# Mutating an antibody Fv against a bacterial lipocalin-like protein

Target, a bacterial lipocalin-like domain-containing protein: MDPLLQHWIHSHEEDTDTEMVFRPASFNFPPARGRKGFELSPDGALIDYGIGPADRRQQTSGKWKRTGDDLTLDAGARRVLKIVSVSNDRLVAKK

Starting Fv, numbered sequentially along each chain: VH: EVKLEESGGGLVQPGGSMKLSCAASGFPLSNFRIDWVRQSPEKGLEWVAEIQVRGYDYAIHYAESVKGRFTVSRDDSKSSVYLQMNSLRAEDTGIYYCSGRPIPYWGQGTLVTVSA VL: QVVLTQSPGIMSASPGEKVTITCSASSSVNNIYWFQQKPGTSPKLWIYSTSWLASGVPARFRGSGSGTSYSLTISRMEAEDAATYYCQQKNDDTLTFGGGTKLEIK

The predicted pose of the binder on its target:
């Protein structure tokens, strides 16, 4: 099973100056006002979880693709995360 | 083998109660949001409820047709999701599926018949 | 709550015919998902995010649309395409399905 095929939630407490850390949806996150995340499905389907006005969750469907270390997320606005490492319980990308 | 399996369906009288289970094996259910979806000849597929993952505080949403009567819950330590159905009506009759995301696993369904 | 209306409710097509199934939303939605279901089986995700084919779906299938108007098209009907097709949308709070379109082979 490709470990990338999960619901990833940004664990901003674990970020460094140059890297972002994401954890699986079941991770025991400290309290926060809201968290960004994304669901990566096997067929390239994406749900992007954003934080809208008044800290409400926003969900936008779209598509994702991995080419080498580049993870492209396209849910209206396209962004590319450069993967540093991925395992079953941790995804690290360059900022 | 990856599997979602629903159970607990059967015949029940109007006004009665029933609890359905959705058991996961071969994958970590704790990373999946789960929907209950039912199907009848008259209405086709009808979404019933969603339960989110821990990272989103296990948020729960219900279809308007079942609010106040149905309760969804999950126990990730038992790899299971449940649907408690109360005050059942004839229109609740159907095959009840559980379905997961991000990987679109579906169970085989369990039949609930509400009939006097 | 968004209501999805599918048209037609039932239709037949001969092998090789072009098939178009429509899904209208009562208010604007971001994307539509399509499911295929054959008798005695669970629904299968067929088209993601309006236009992307799920794994294993033949290239003769196409999804399109935006706003309140969406469609599933089969460029050349095959016998194996006979099934019931459902559209679905998800917003932040709810999922809704269309009423289904039963597609039969002539």
């Amino acid at each position: 099973m490709d470990p990338l095929l999960q619901h990833w939630i940004h664990s901003h407490e674990e970020d460094t100056d140059t890297e972002m850390v994401f954890r699986p949806a079941s991770f025991n996150f400290p309290p926060a006002r809201g968290r960004k995340g994304f669901e990566l499905s096997p067929d390239g389907a994406l749900i992007d979880y954003g934080i809208g006005p008044a800290d409400r969750r926003q969900q936008t469907s779209g598509k994702w693709k991995r080419t080498g270390d580049d993870l492209t997320l396209d849910a209206g606005a396209r962004r590319v995360l450069k993967i540093v490492s991925v395992s079953n319980d941790r995804l690290v990308a360059k900022k | 083998e990856v599997k979602l399996e629903e159970s607990g369906g059967g015949l029940v009288q109007p006004g009665g109660s029933m609890k359905l289970s959705c058991a996961a094996s071969g994958f970590p259910l704790s990373n999946f949001r789960i929907d209950w979806v039912r199907q009848s000849p008259e209405k086709g597929l009808e979404w019933v409820a969603e339960i989110q993952v821990r990272g989103y505080d296990y948020a729960i949403h219900y279809a308007e047709s079942v609010k106040g009567r149905f309760t969804v819950s999950r126990d990730d330590s038992k790899s299971s999701v449940y649907l408690q159905m109360n005050s059942l009506r004839a229109e609740d009759t159907g095959i009840y599926y559980c379905s997961g995301r991000p990987i679109p696993y579906w169970g085989q369904g369990t039949l609930v018949t509400v009939s006097a | 709550q968004v209501v999805l209306t599918q048209s037609p409710g039932i239709m037949s097509a001969s092998p090789g015919e072009k098939v178009t199934i429509t899904c209208s939303a009562s208010s604007s939605v971001n994307n539509i998902y399509w499911f295929q279901q054959k008798p005695g089986t669970s629904p299968k995700l067929w088209i993601y995010s309006t236009s992307w084919l799920a794994s294993g779906v033949p290239a003769r299938f196409r999804g399109s649309g935006s706003g309140t108007s969406y469609s599933l098209t089969i460029s050349r009907m095959e016998a194996e395409d006979a099934a019931t097709y459902y559209c679905q949308q998800k917003n932040d709070d709810t999922l809704t399905f269309g009423g289904g379109t039963k597609l039969e082979i002539k």

All structures here are modeled, so every effect on binding is a prediction rather than a measurement.

## Round 1

What does heavy-chain S30->R + D57->Y do to the starting sequence?

Prediction: The pair is predicted to weaken binding greatly. S30, in CDR-H1, only grazes target S26, while D57, in CDR-H2, forms a salt bridge with target R57. Tyrosine cannot supply that charge, but the mutant has no reliable modeled placement, so neither mutation can be singled out. The starting sequence remains the parent sequence.

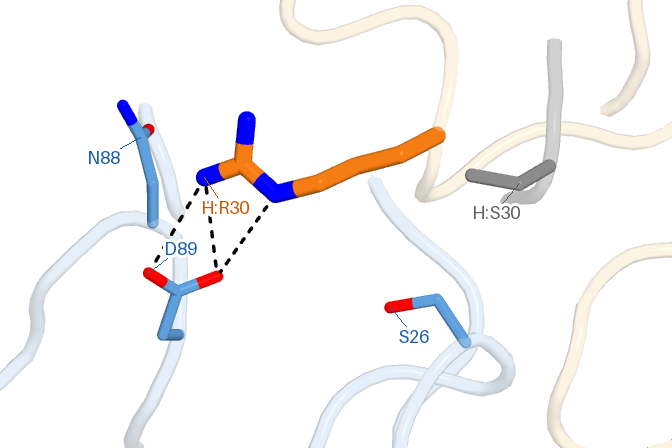
Heavy-chain S30->R near target S26, with the old side chain gray, the new one orange and target residues blue. Here and below, any dashes link polar atoms that lie close in one sampled model; the text counts only contacts that most of the models share.

## Round 2

How does heavy-chain R33->K + Q52->W fare?

Prediction: Predicted binding is much weaker. In the parent sequence, R33 of CDR-H1 forms a salt bridge with target E39, and Q52 of CDR-H2 hydrogen-bonds to target Y49. Lysine has less reach and tryptophan much more bulk, so either could disturb this polar patch. The mutant's position on the target is too uncertain to tell, and both are dropped.

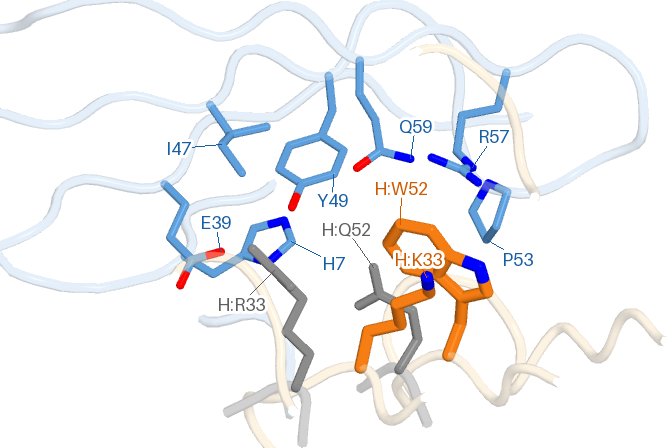
Heavy-chain Q52->W + R33->K beside target E39, I47 and Y49.

## Round 3

What happens with heavy-chain P102->S?

Prediction: This mutation alone is predicted to weaken binding sharply, and it leaves no trustworthy complex. The CDR-H3 proline rests against target Q6 and E39 while its backbone hydrogen-bonds to target S41. Its ring probably holds the loop in a shape that the more flexible serine cannot maintain. Proline stays.

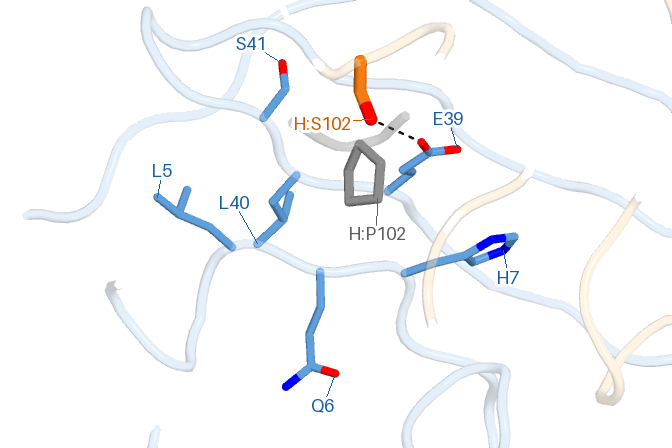
Heavy-chain P102->S among target Q6, E39 and S41.

## Round 4

What is the effect of heavy-chain P104->H?

Prediction: Predicted binding is far weaker, and the model cannot place the mutant reliably. This CDR-H3 proline only brushes target P42, so its contacts do not explain the loss. A role in shaping the loop is plausible. The parent sequence is unchanged.

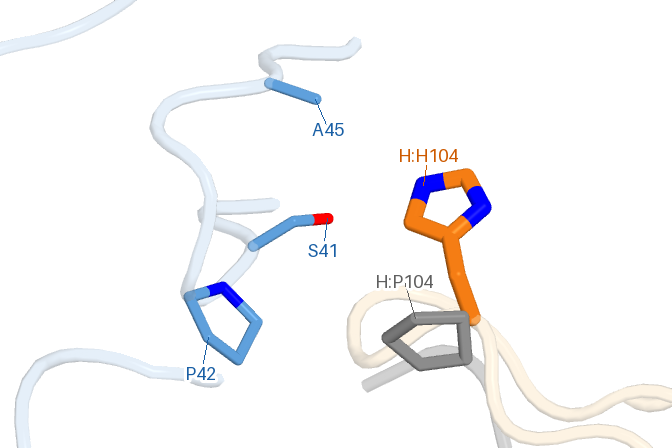
Heavy-chain P104->H near target S41, P42 and A45.

## Round 5

What follows from heavy-chain Y56->M?

Prediction: Predicted binding is stronger. The CDR-H2 tyrosine lies against target H7, I9, Y49 and R57. Methionine keeps the contacts with H7 and Y49 and the backbone hydrogen bond to R57.

Elsewhere, heavy-chain P104 settles against target P42, light-chain K90 meets target I47, and the backbone of light-chain N91 bonds to target Q59, although light-chain N31 loses a hydrogen bond to target S61. A slimmer, flexible nonpolar side chain may let the whole Fv seat better. M56 joins the parent sequence.

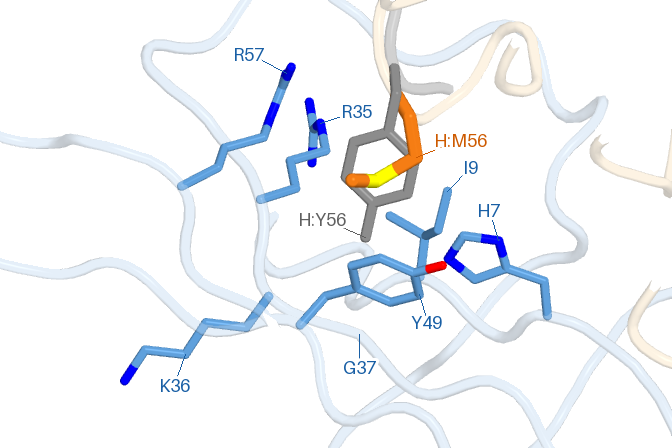
Heavy-chain Y56->M among target H7, I9, Y49 and R57.

## Round 6

How does heavy-chain R101->G + P104->I affect binding?

Prediction: The combination is predicted to weaken binding greatly, with no dependable binding geometry. In the parent sequence, R101 just reaches target E39 and P104 sits against target P42. Adding a glycine and removing a proline could both loosen CDR-H3, which fits the result for P104->H, but their effects cannot be separated. Neither is kept.

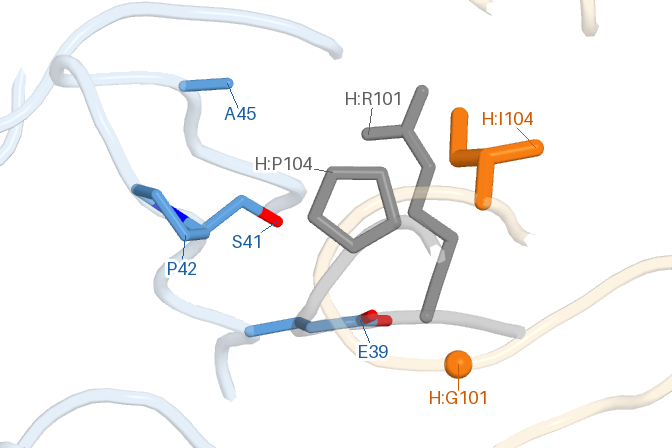
Heavy-chain R101->G + P104->I near target E39, S41 and P42.

## Round 7

What comes of heavy-chain S30->A + light-chain N31->D?

Prediction: Together they are predicted to strengthen binding. Heavy-chain A30 skims target A25 and S26 just as serine does. In CDR-L1, aspartate sits closely against target S61, where asparagine only grazes S61 and G62. Heavy-chain M56 also gains contact with target I9, while light-chain K90 loses target I47.

A short, acidic hydrogen-bond acceptor plausibly suits the target's serine and nearby backbone, though neither mutation is tested alone. Both are carried forward.

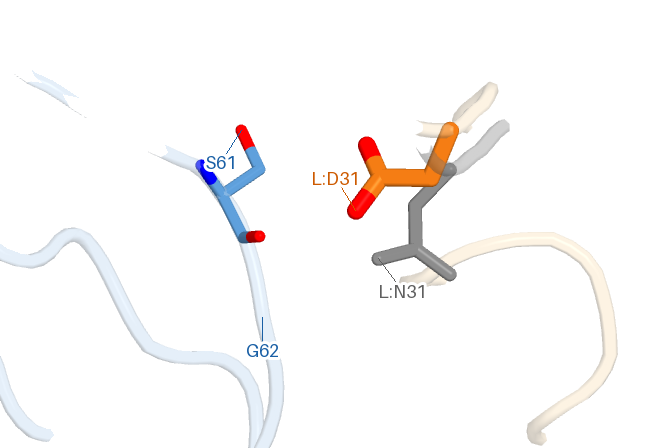
Light-chain N31->D beside target S61 and G62.

## Round 8

What does heavy-chain R54->K + P102->S do?

Prediction: Predicted binding is much weaker. In CDR-H2, lysine preserves arginine's contacts with target S26 and N28, including the hydrogen bond to N28. Serine keeps the backbone bond to target S41 and trades contact with Q6 for a hydrogen bond to E39.

The surroundings shift, however. Heavy-chain F27, N31 and F32 gain contacts at target M1 or Q6, while heavy-chain Q52 loses its bond to Y49, R33 its packing against E39, and I103 its contact with M1. Since P102->S is damaging alone in round 3, it is the likelier cause. The parent sequence stands.

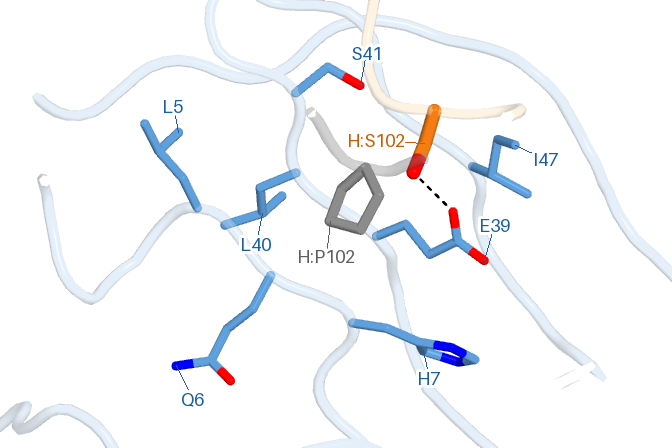
Heavy-chain P102->S near target Q6, E39 and S41.

## Round 9

What is the outcome of heavy-chain D57->N + P102->I?

Prediction: These mutations are predicted to weaken binding severely, and the model finds no convincing placement. Asparagine removes the charge that pairs with target R57. Isoleucine is nonpolar but lacks the backbone constraint of the proline beside target Q6 and S41. Either loss could be responsible, and both mutations are discarded.

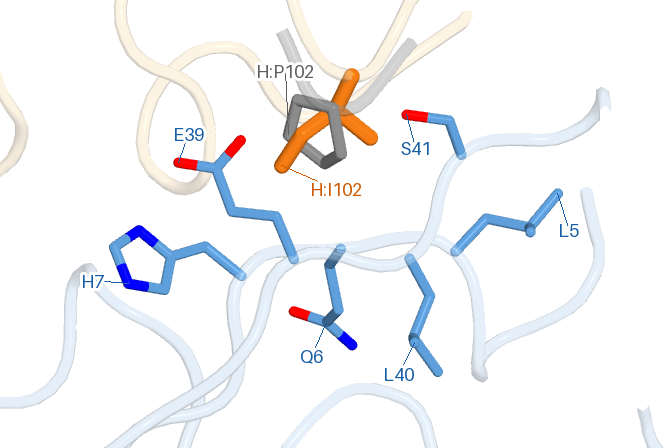
Heavy-chain P102->I among target Q6, E39 and S41.

## Round 10

How does binding respond to light-chain W52->D + K90->L?

Prediction: Predicted binding is stronger. In CDR-L2, tryptophan leans on target K63, whereas aspartate forms a salt bridge with it. In CDR-L3, leucine keeps lysine's contact with target Q59 and adds target I47. Each has a plausible benefit, one pairing opposite charges and the other nonpolar surfaces, so the credit belongs to the pair.

The heavy chain adjusts too. Its R33 leaves target E39 and hydrogen-bonds to Q59, coming close to the like-charged target R57, which gains a salt bridge with heavy-chain E50. Both mutations enter the parent sequence.

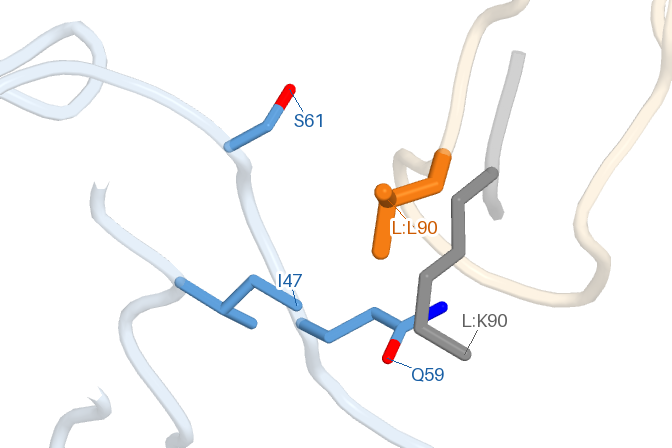
Light-chain K90->L beside target I47, Q59 and S61.

## Round 11

What happens with heavy-chain G55->R + light-chain N91->S?

Prediction: Predicted binding is far weaker. G55, in CDR-H2, makes a backbone-to-backbone hydrogen bond with target A25. Arginine instead lies against target I9, A25 and F29, and neighboring heavy-chain R54 loses its hold on target S26 and N28. In CDR-L3, a bond from N91 to the backbone of target S61 gives way to one from serine's backbone to Q59.

The added bulk may displace CDR-H2, though the light-chain mutation could contribute. Neither is retained.

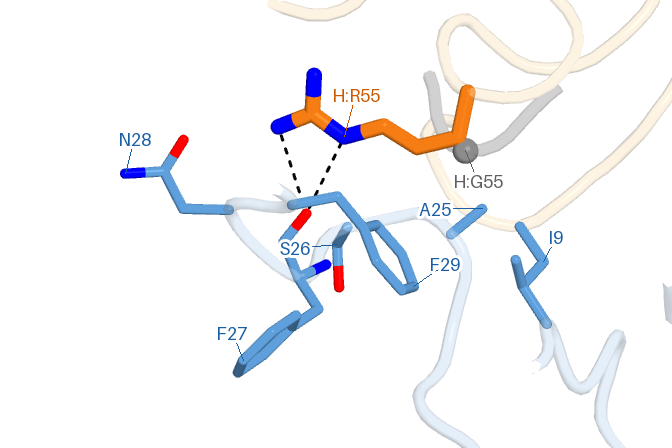
Heavy-chain G55->R near target I9, A25, S26, N28 and F29.

## Round 12

What does light-chain L95->M change?

Prediction: Predicted binding is about the same. The CDR-L3 leucine has only a marginal contact with target R57, and methionine has no consistent one, although heavy-chain H61 gains a hydrogen bond to R57. A conservative swap at the edge seems to matter little. The parent sequence keeps leucine.

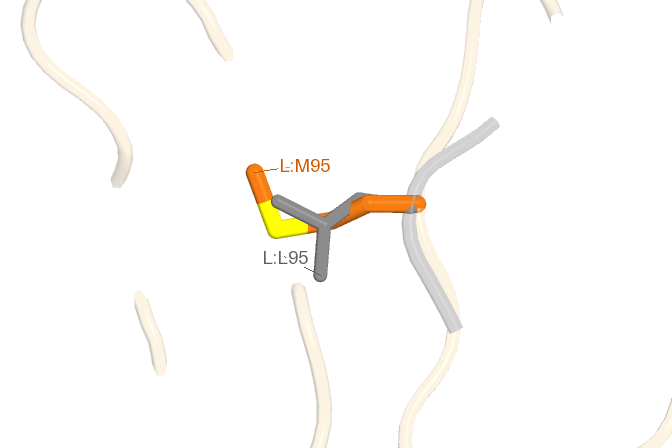
Light-chain L95->M, with no target residue close enough to draw.

## Round 13

What is the effect of light-chain A54->R?

Prediction: The mutation is predicted to leave binding essentially unchanged. Alanine, in CDR-L2, scarcely reaches target D43, while arginine forms a salt bridge with it. The cost of shedding water and fixing a long side chain may cancel the attraction. It is not adopted.

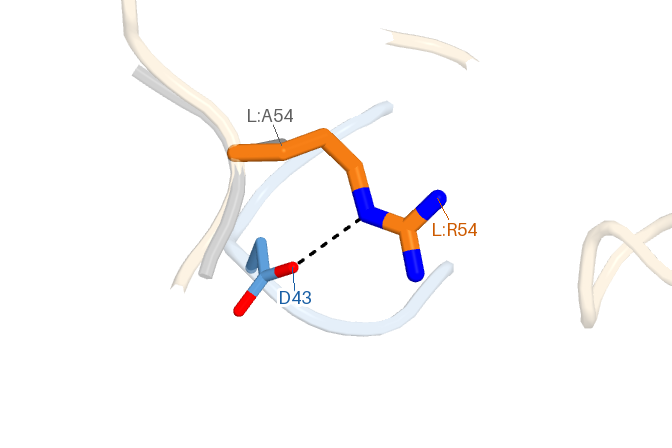
Light-chain A54->R beside target D43.

## Round 14

How does heavy-chain E50->D + R101->K fare?

Prediction: Predicted binding hardly moves. Aspartate preserves the CDR-H2 salt bridge with target R57. Lysine keeps arginine's contact with target I47 but loses the salt bridge that R101 now makes with E39. The backbones of light-chain L90 and D92 gain bonds to target S61 and Q59, respectively, while heavy-chain N31 loses its bond to the backbone of target S26. These shifts may balance out, and the parent sequence is retained.

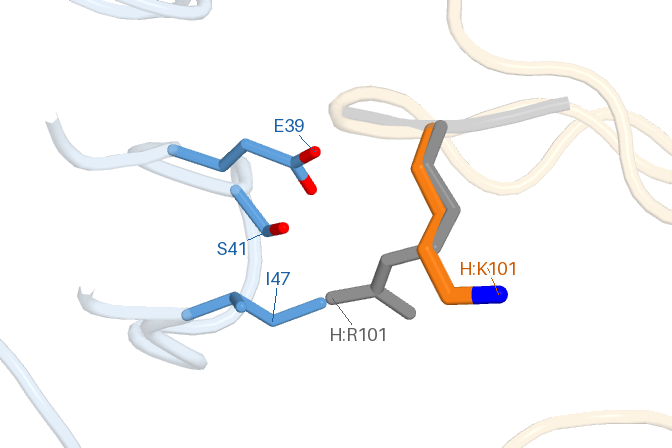
Heavy-chain R101->K near target E39, S41 and I47.

## Round 15

What follows from light-chain D92->H + D93->S?

Prediction: No clear change in binding is predicted. Both CDR-L3 aspartates hydrogen-bond to target R57 through their backbones, and both bonds disappear. H92 keeps the backbone pairing with target Q59, and light-chain L90 adds a backbone bond to Q59. The acidic side chains therefore appear dispensable, but the pair is not carried forward.

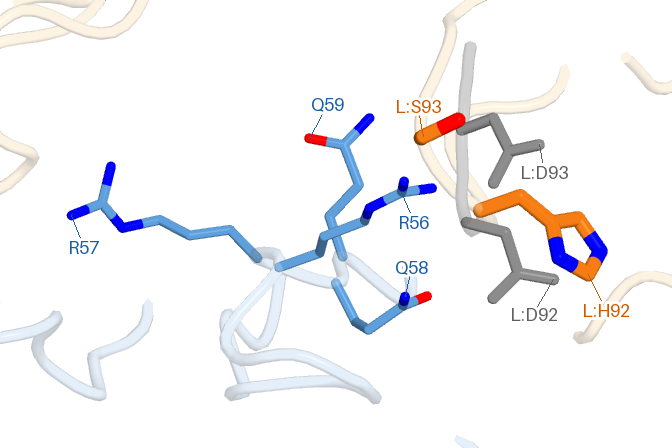
Light-chain D92->H + D93->S along target R56, R57, Q58 and Q59.

## Round 16

What does light-chain N30->L + D93->E do?

Prediction: Predicted binding is neither clearly stronger nor weaker. In CDR-L1, leucine stays against target T60 but cannot make asparagine's hydrogen bond to the backbone of S61. E93 loses the backbone bond to target R57, and heavy-chain H61 no longer rests against R57. These contacts seem to contribute little, and the parent sequence stays as it is.

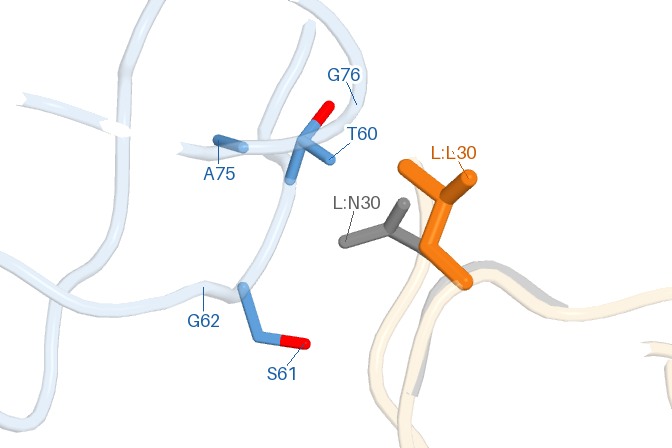
Light-chain N30->L near target T60, S61 and G62.

## The best design and what the target favors

The best design comes from round 10 and carries heavy-chain S30->A + Y56->M and light-chain N31->D + W52->D + K90->L. Its predicted binding is much stronger than that of the starting sequence, and its interface is modeled with confidence.

Final sequence: VH: EVKLEESGGGLVQPGGSMKLSCAASGFPLANFRIDWVRQSPEKGLEWVAEIQVRGMDYAIHYAESVKGRFTVSRDDSKSSVYLQMNSLRAEDTGIYYCSGRPIPYWGQGTLVTVSA VL: QVVLTQSPGIMSASPGEKVTITCSASSSVNDIYWFQQKPGTSPKLWIYSTSDLASGVPARFRGSGSGTSYSLTISRMEAEDAATYYCQQLNDDTLTFGGGTKLEIK

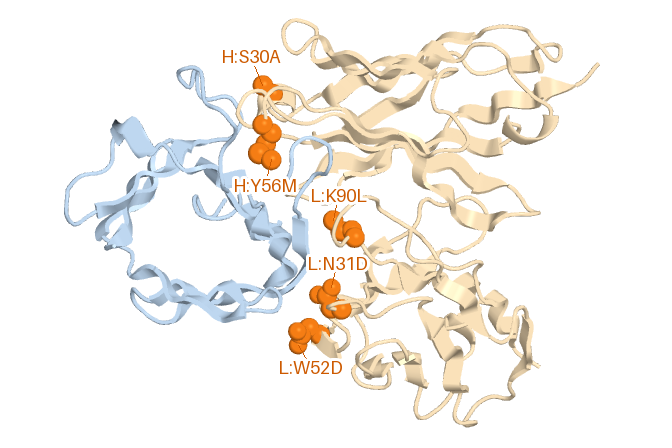
The final complex, with the target pale blue, the binder pale orange and side chains that differ from the start as orange spheres.

On the heavy chain, the predictions favor prolines at 102 and 104, which probably shape CDR-H3 along target Q6, E39, S41 and P42. They favor flexible, nonpolar methionine over tyrosine at 56, against target H7, I9 and Y49, the only gain traced to a single mutation. Evidence from pairs supports keeping glycine at 55 beside target A25, glutamine at 52 for Y49, arginine at 33 and aspartate at 57. An acid at 50 pairs with target R57 and a long basic side chain at 101 lies against I47, and both tolerate a swap that preserves charge.

On the light chain, the predictions favor aspartate at 31 by target S61 and G62, aspartate at 52 opposite K63, and leucine at 90 against I47 and Q59, though each arrives with a second mutation. Light-chain positions 30, 54, 92, 93 and 95 accept the substitutions tried without predicted gain.

The models argue against replacing the CDR-H3 prolines and, less certainly, against adding bulk at heavy-chain 52 or 55. An extra contact is not enough by itself: a new salt bridge to target D43 leaves predicted binding level, and new packing or hydrogen bonds can accompany much weaker predicted binding when neighboring contacts are lost.